# Substitutions in a minibinder against a bacterial four-helix bundle protein

Target, a bacterial four-helix bundle protein: MDMNGQNKQENIGHENKHQRFVRVAERRTNELLDKIRILGNCSNKNTYAYTDEELSLIFAEVERALRTARGRFRPAKRGRFSLRK

Starting minibinder, 92 residues: SERLERSFRRLQDVTADLIEMYREMEESGEASEAAIRMVRRITVALLRLLEAFSRNNPRLRRIFERVLRRVGLTEEDVRRMAEEAEAAAASS

The predicted pose of the binder on its target:
Amino acid sequence: MDMNGQNKQENIGHENKHQRFVRVAERRTNELLDKIRILGNCSNKNTYAYTDEELSLIFAEVERALRTARGRFRPAKRGRFSLRK
Amino acid sequence: SERLERSFRRLQDVTADLIEMYREMEESGEASEAAIRMVRRITVALLRLLEAFSRNNPRLRRIFERVLRRVGLTEEDVRRMAEEAEAAAASS
């Protein structure tokens, strides 16, 4: 019993902001990865019919969402953290 | 079709920007390994999405191959990274 797990009580019982970010962000990332994979399955023309126009709209919306999310992260790297809720 | 190629290329550009981002995070040492890993896994998923839709369109295929060369990756690299990401998720 050389290591004292009890002195971790402050961190375990009261999650700090970085620990919360990692926990929440990992869960959200896993959910996002799953949805991206499922969207990729829609490329199968044996199962689905789609037009170039429809695909173009999908790619544009995914691009926009990614750029918006990325922009919120860049200010946090150079200055204030902006993932507040 | 020109609109499709343009939107496909724009999504690839965002993906390349994200690759640059996690490489900068690795070099800076300021970002946690968890954050770097999350961004890398997202970029792998996006590359696989783009690859999946490129299979049935030779023009998109050429665009996809060009971006991989630009970021210094091969399709085998993407496949290996995806397998590693799936293995890591299964063990977490």

The site was a largely helical surface where the target's Leu32, Ile36, Leu39, Leu55, Phe59 and Leu66 formed a hydrophobic patch, bordered by charged residues such as Glu26, Glu53 and Arg67. The binder's first helix lay along target residues 52 to 70, and its second ran mainly along residues 22 to 43.

Every structure and binding outcome here was computed rather than measured. Each candidate was made from the working design, the best up to that point, and compared with it.

## 1. Positions 13 and 53

With p.Asp13Thr/p.Phe53Ala, predicted binding was greatly reduced, and no reliable complex emerged. The binder's Phe53 had rested against the target's Cys42, Ser43, Tyr50, Leu55 and Phe59, whereas Asp13 only grazed target Arg67. Trading an aromatic ring for a methyl group probably left a hydrophobic gap, although neither substitution was tested alone. The starting sequence remained the working design.

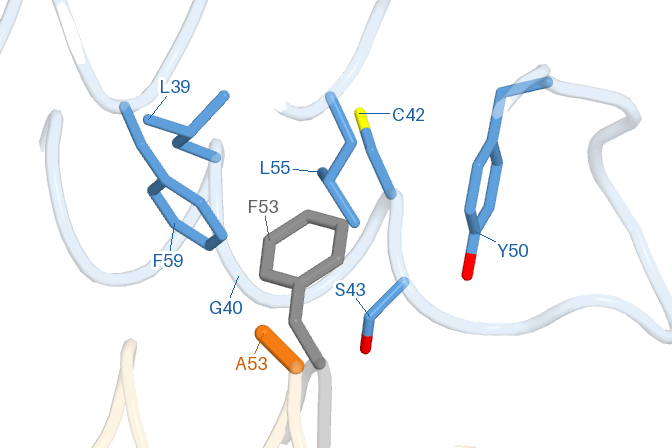
The p.Phe53Ala substitution near target Cys42, Tyr50, Leu55 and Phe59, with the old side chain gray, the new one orange and target residues blue. Throughout, dashed lines are the polar contacts of just the one model drawn; the text follows the consensus of the predictions, so the two can differ.

## 2. Positions 17 and 89

Predicted binding was improved by p.Asp17Glu/p.Ala89Ile. On the binder's first helix, Asp17 had formed a salt bridge with target Arg67, and Glu17 bridged to both Arg67 and Arg70, plausibly thanks to its extra methylene. On the fourth helix, Ile89 brushed target Asn30 and Leu33, where alanine had made no lasting contact. Either could have helped, and both were carried forward.

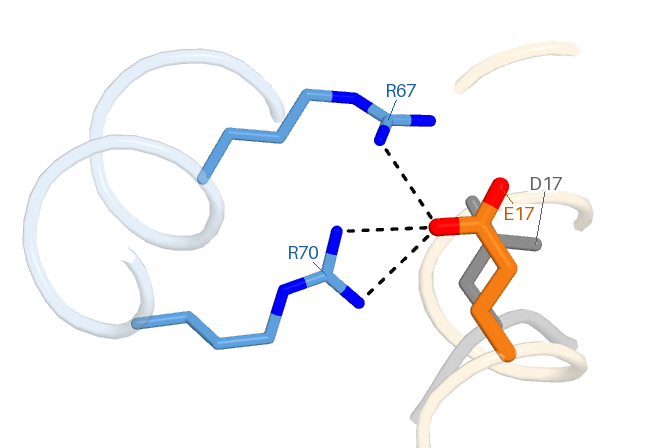
The p.Asp17Glu substitution with target Arg67 and Arg70.

## 3. Positions 12 and 36

The pair p.Gln12Ala/p.Ile36Thr left predicted binding essentially unchanged. These binder positions, on the first and second helices, had no persistent contact with the target before or after, which probably explains the tolerance. Neither substitution was kept.

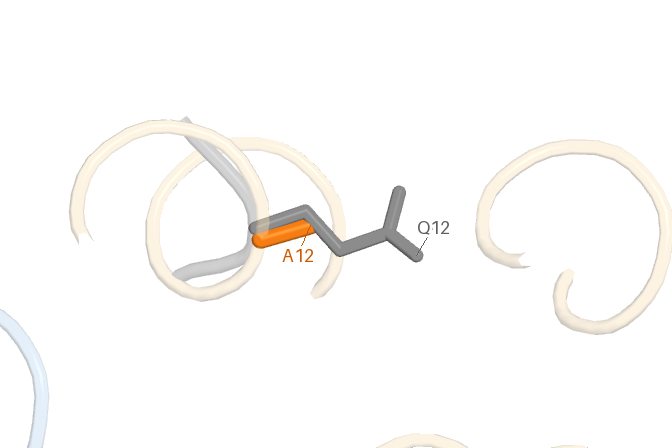
The p.Gln12Ala substitution, with no target residue near enough to be drawn.

## 4. Positions 3 and 38

For p.Arg3Asn/p.Met38Leu, predicted binding was reduced. The binder's Arg3 had formed a salt bridge with target Glu53 and leaned on Ser56, but the short, neutral Asn3 retained only the backbone hydrogen bond to Ser56. Leu38 met the same target residues as Met38, namely Ala25, Glu26 and Thr29. The lost charge pair was the likelier cause, though leucine may also have fitted less well. The working design stood.

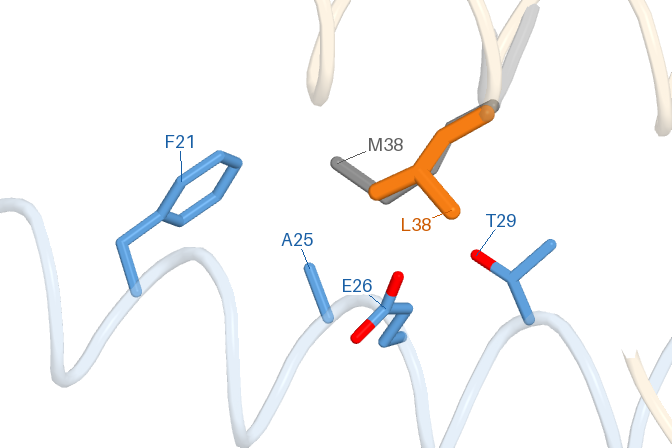
The p.Met38Leu substitution beside target Phe21, Ala25, Glu26 and Thr29.

## 5. Positions 52, 77 and 85

Candidate p.Ala52Ser/p.Asp77Glu/p.Ala85Val showed improved predicted binding. The binder's Ser52 kept the backbone hydrogen bond that alanine had made with target Ser43, and positions 77 and 85, on the fourth helix, had no steady target contact in either form. The contacts therefore did not explain the gain. All three substitutions entered the working design.

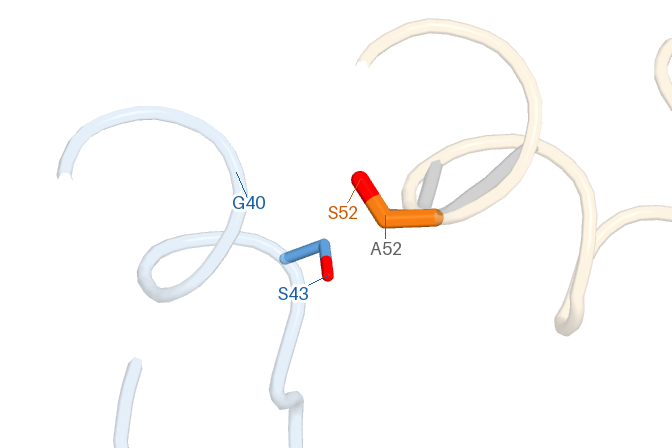
The p.Ala52Ser substitution next to target Gly40 and Ser43.

## 6. Positions 4, 13 and 45

After p.Leu4Ile/p.Asp13Thr/p.Ala45Leu, predicted binding was sharply reduced, with no dependable binding arrangement. The binder's Leu4 had nestled among target Asp52, Leu55, Ser56 and Phe59, and Ala45 had sat against target Ile36. Isoleucine branches closer to the backbone and may have fitted poorly, while leucine at 45 may have been too large. The peripheral p.Asp13Thr also appeared in candidate 1, so it could not be cleared. The set was discarded.

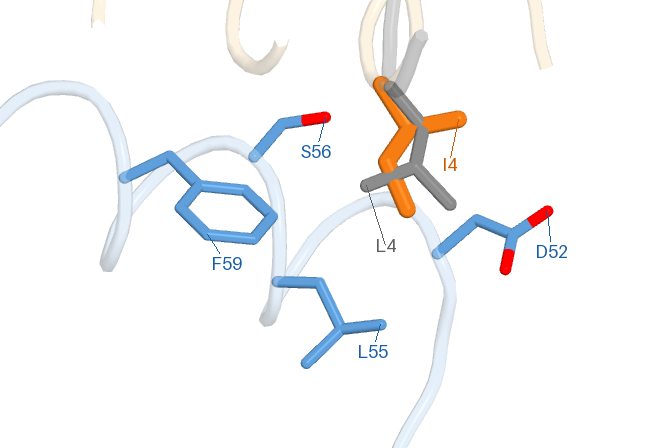
The p.Leu4Ile substitution among target Asp52, Leu55, Ser56 and Phe59.

## 7. Positions 18 and 59

Predicted binding was strongly reduced with p.Leu18Phe/p.Arg59Gln. The binder's Leu18 had only skimmed target Arg70, and Phe18 pressed against it more fully. Elsewhere, binder Arg3 lost its backbone hydrogen bond to target Ser56, while binder position 59 stayed away from the target. The ring may have shifted the first helix, but these modest contact changes hardly accounted for so large a drop. Both substitutions were dropped.

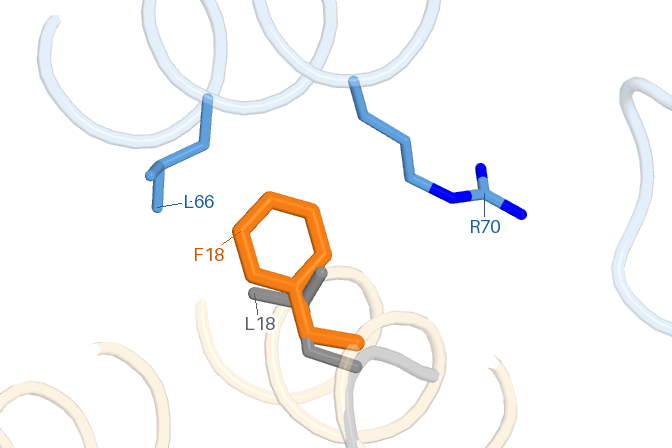
The p.Leu18Phe substitution near target Leu66 and Arg70.

## 8. Positions 7 and 45

Introducing p.Ser7Leu/p.Ala45Tyr greatly reduced predicted binding and left the binder's placement uncertain. Its Ser7 had lain against target Ser56 and hydrogen-bonded to it, something a leucine side chain cannot do. Tyrosine put a large ring where Ala45 had met target Ile36. As in candidate 6, crowding at 45 was plausible but not isolated. The working design was retained.

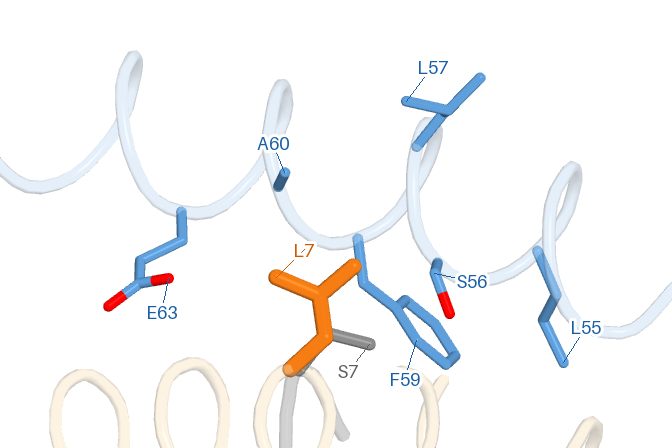
The p.Ser7Leu substitution facing target Ser56, Phe59, Ala60 and Glu63.

## 9. Positions 8 and 18

The combination p.Phe8Glu/p.Leu18Tyr gave much reduced predicted binding and no trustworthy complex. The binder's Phe8 had contacted target Phe59, and glutamate would bring a charge to that nonpolar surface. Tyr18 replaced a leucine at the edge of the site, beside target Arg70. Both aromatics tried at 18 thus accompanied large losses, each with another substitution present. Neither change was adopted.

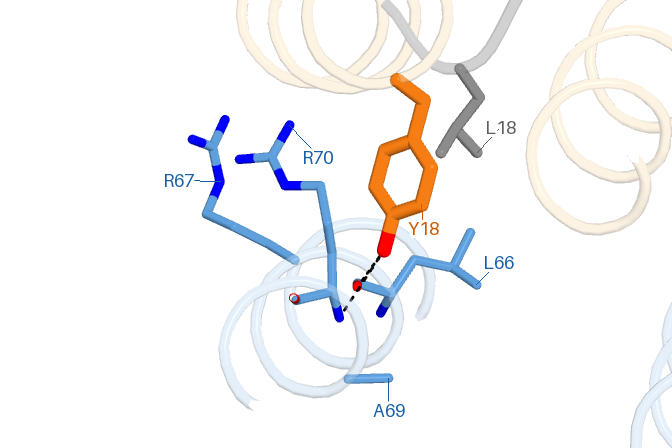
The p.Leu18Tyr substitution near target Leu66, Arg67, Ala69 and Arg70.

## 10. Positions 14, 52 and 67

With p.Val14Leu/p.Ser52Ala/p.Val67Leu, predicted binding was about the same. The binder's Leu14 kept valine's contacts with target Leu66 and Arg67 and also reached Glu63. Ala52 preserved the backbone hydrogen bond to target Ser43 and touched Gly40, while binder position 67 remained off the interface. Binder Leu46, however, lost contact with target Ile36, so gains and losses may have cancelled. The working design kept Val14, Ser52 and Val67.

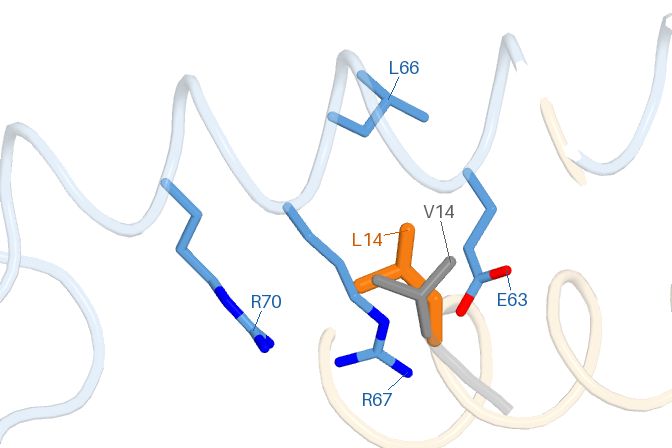
The p.Val14Leu substitution with target Glu63, Leu66, Arg67 and Arg70.

## 11. Positions 10 and 49

Predicted binding was heavily reduced by p.Arg10Tyr/p.Leu49Gly, and the complex could not be modelled with confidence. The binder's Arg10 had lain against target Glu63, and tyrosine removed a positive charge beside that acid. Leu49 had covered target Ile36 and Leu39. Glycine offers no side chain for such packing and tends to destabilize helices, so both changes were plausible causes. The candidate was set aside.

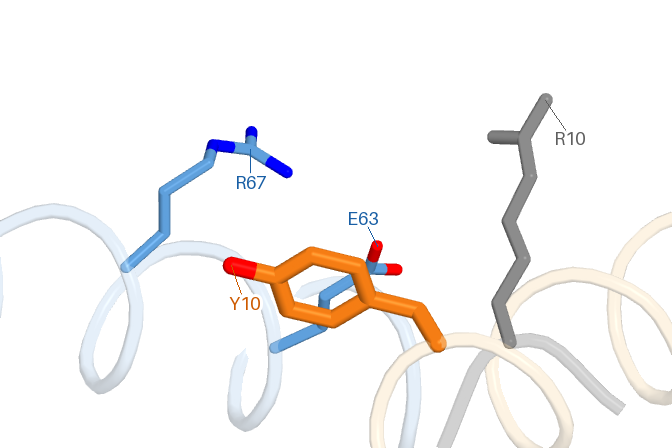
The p.Arg10Tyr substitution beside target Glu63 and Arg67.

## 12. Positions 4, 11 and 30

For p.Leu4Gln/p.Leu11Lys/p.Glu30Asp, predicted binding was greatly reduced, without a credible docking arrangement. The binder's Leu4 and Leu11 had both contacted target Phe59, with Leu11 also meeting Val62 and Glu63. Burying an amide and a charge there would probably be costly, even with an acid nearby. Binder Glu30, in a loop, had only grazed target Arg84 and seemed a less likely cause. Nothing was carried forward.

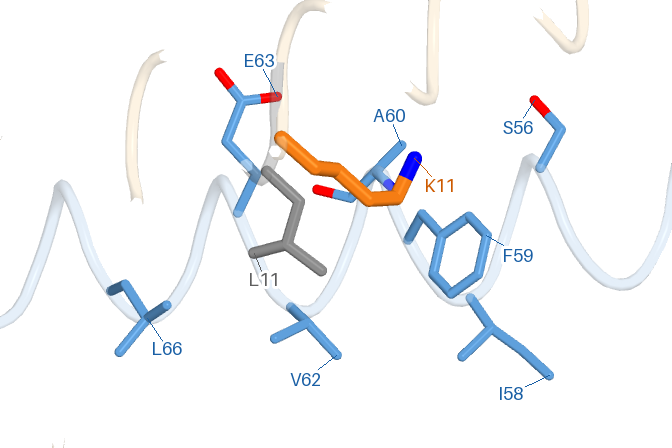
The p.Leu11Lys variant laid onto the earlier design's pose, near target Phe59, Val62, Glu63 and Leu66.

## 13. Positions 2, 32 and 35

Candidate p.Glu2Pro/p.Ser32Pro/p.Ala35Leu left predicted binding effectively unchanged. In a binder loop, Pro32 settled against target His18, which serine had only brushed, and positions 2 and 35 still made no lasting target contact. Binder Ser1 gained packing against target Asp52, while Ala34 lost its contact with target Val22. These shifts at the rim apparently amounted to little, and the working design stayed as it was.

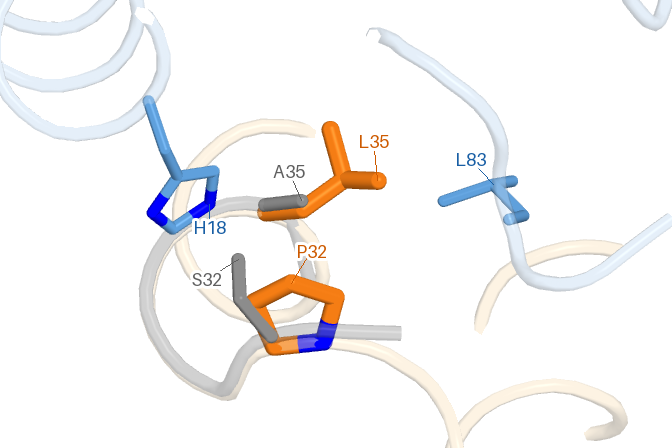
The p.Ser32Pro/p.Ala35Leu substitutions with target His18 and Leu83.

## 14. Positions 30 and 49

The pair p.Glu30His/p.Leu49Ala sharply reduced predicted binding, and no reliable complex was found. Histidine removed the binder's negative charge near target Arg84, a marginal contact. Alanine at 49 suits a helix but is too short to cover target Ile36 and Leu39 as leucine had. Together with candidate 11, this suggested that leucine's packing mattered beyond helix stability. The pair was not kept.

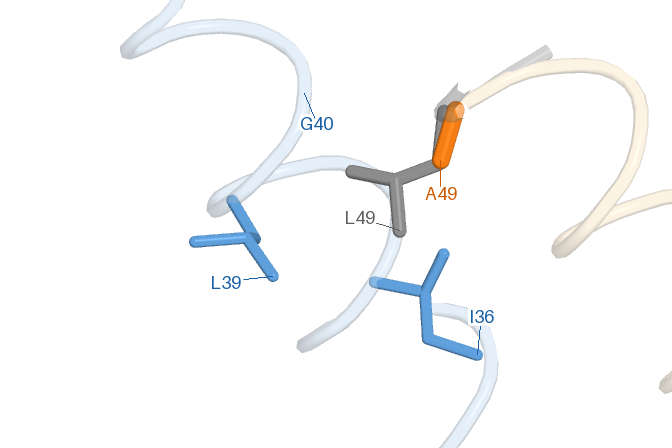
The p.Leu49Ala substitution opposite target Ile36, Leu39 and Gly40.

## 15. Positions 34, 40 and 43

Predicted binding showed no clear change with p.Ala34Glu/p.Arg40Lys/p.Thr43Ala. The binder's Glu34 touched target Val22 as alanine had, presumably with room for its charge to remain in solvent. Binder positions 40 and 43 had no steady target contact either way. New contacts of binder Met21 with target Arg70, and binder Val85 with target Leu33, brought no net gain. The working design was left alone.

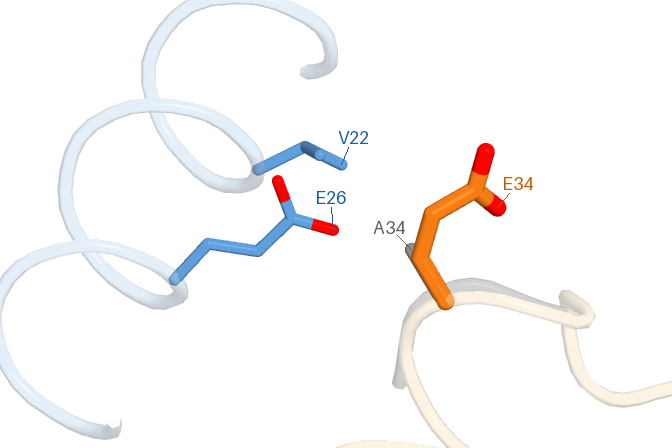
The p.Ala34Glu substitution near target Val22 and Glu26.

## 16. Positions 1, 7 and 49

With p.Ser1Tyr/p.Ser7Phe/p.Leu49Ile, predicted binding was greatly reduced, and the binder had no well-defined placement. Its Ser1 had made a backbone hydrogen bond to target Asp52, which tyrosine could in principle retain. Phe7 replaced the hydroxyl that bonded to target Ser56 with a bulky ring. Ile49 kept leucine's size but changed the shape presented to target Ile36 and Leu39. The effects could not be separated, and all three were discarded.

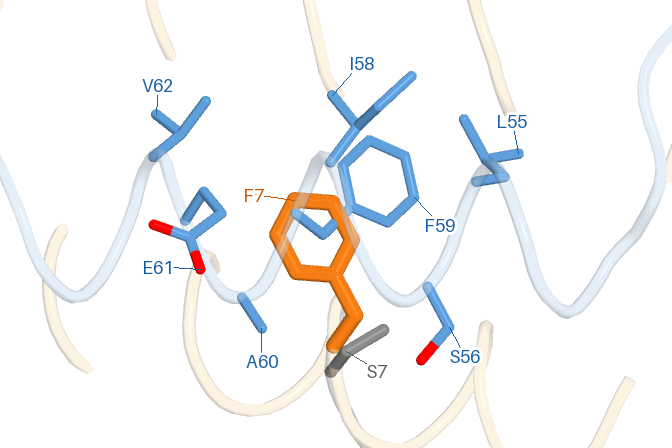
The p.Ser7Phe variant laid onto the earlier design's pose, near target Leu55, Ser56, Phe59 and Ala60.

## 17. Positions 10 and 42

Predicted binding was strongly reduced for p.Arg10His/p.Ile42Trp, again without a dependable complex. The binder's Ile42 had fitted against target Thr29, Leu32 and Leu33, where tryptophan may have been too bulky. His10, like the earlier Tyr10, lacked arginine's reach and reliable positive charge beside target Glu63. Either could have been responsible, and the working design stood.

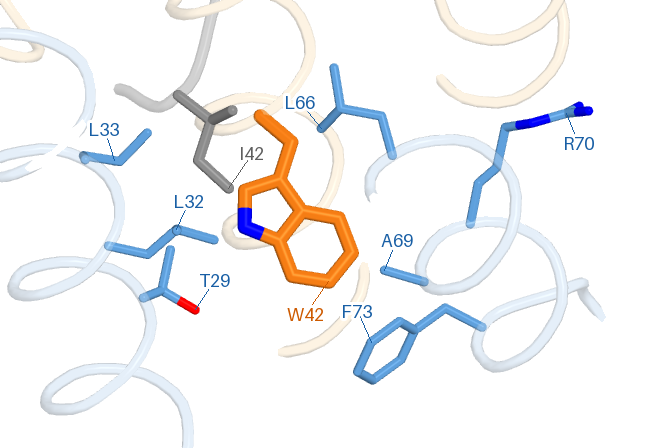
The p.Ile42Trp substitution among target Thr29, Leu32, Leu33, Leu66 and Phe73.

## 18. Positions 7 and 8

The neighboring substitutions p.Ser7Gly/p.Phe8Ile greatly reduced predicted binding and gave no credible complex. Glycine removed the binder's side-chain hydrogen bond to target Ser56, and isoleucine replaced the ring that had met target Phe59. Larger and smaller residues at 7 had now accompanied losses, so size alone seemed an incomplete explanation. All lacked serine's hydroxyl, though none was tested alone. This candidate was also dropped.

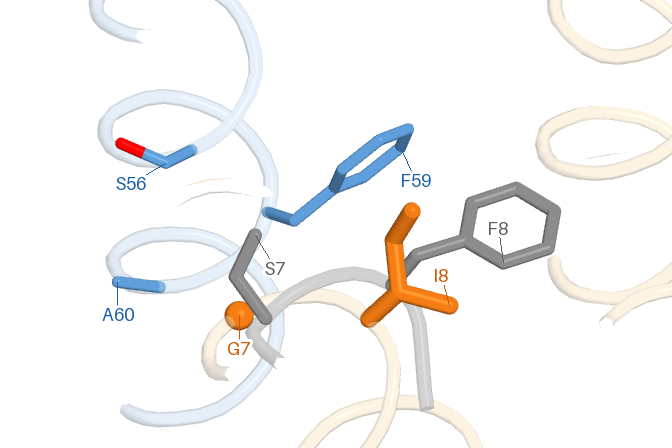
The p.Ser7Gly/p.Phe8Ile substitutions with target Ser56, Phe59 and Ala60.

## The resulting design

Candidate 5 was the best overall, carrying p.Asp17Glu/p.Ala52Ser/p.Asp77Glu/p.Ala85Val/p.Ala89Ile relative to the start. Its predicted binding was greatly improved over the starting design, and its interface was modelled with confidence.

Final sequence: SERLERSFRRLQDVTAELIEMYREMEESGEASEAAIRMVRRITVALLRLLESFSRNNPRLRRIFERVLRRVGLTEEEVRRMAEEVEAAIASS

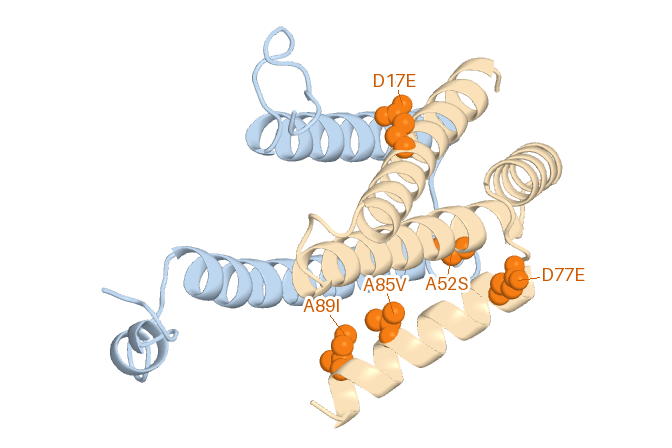
The whole final complex, with the target pale blue, the binder pale orange and side chains that differ from the start as orange spheres.

## What this target wants from a binder

Because substitutions came in groups, the preferences at individual positions were inferences. The predictions favored a closely fitted hydrophobic center: binder Leu4, Phe8, Leu11 and Phe53 around target Phe59, and binder Ile42, Ala45, Leu46 and Leu49 along target Leu32, Ile36 and Leu39. They also favored a small hydrogen-bonding serine at binder position 7, facing target Ser56.

Around that center, the predictions favored complementary charges, with binder Arg3 at target Glu53, Arg10 near Glu63, and Glu17 reaching Arg67 and Arg70. Binder Arg37 also paired with target Glu26, but was never varied. Ile89 added a contact with target Leu33, while binder positions 14, 32, 34 and 52 appeared to allow some choice.

The predictions argued against polar residues in the hydrophobic center, shrinking Leu49 or Phe53, adding bulk at 7, 42 or 45, and aromatics at 18. Even leucine-to-isoleucine swaps at 4 and 49 accompanied large losses, so the predictions favored preserving side-chain shape as well as hydrophobicity.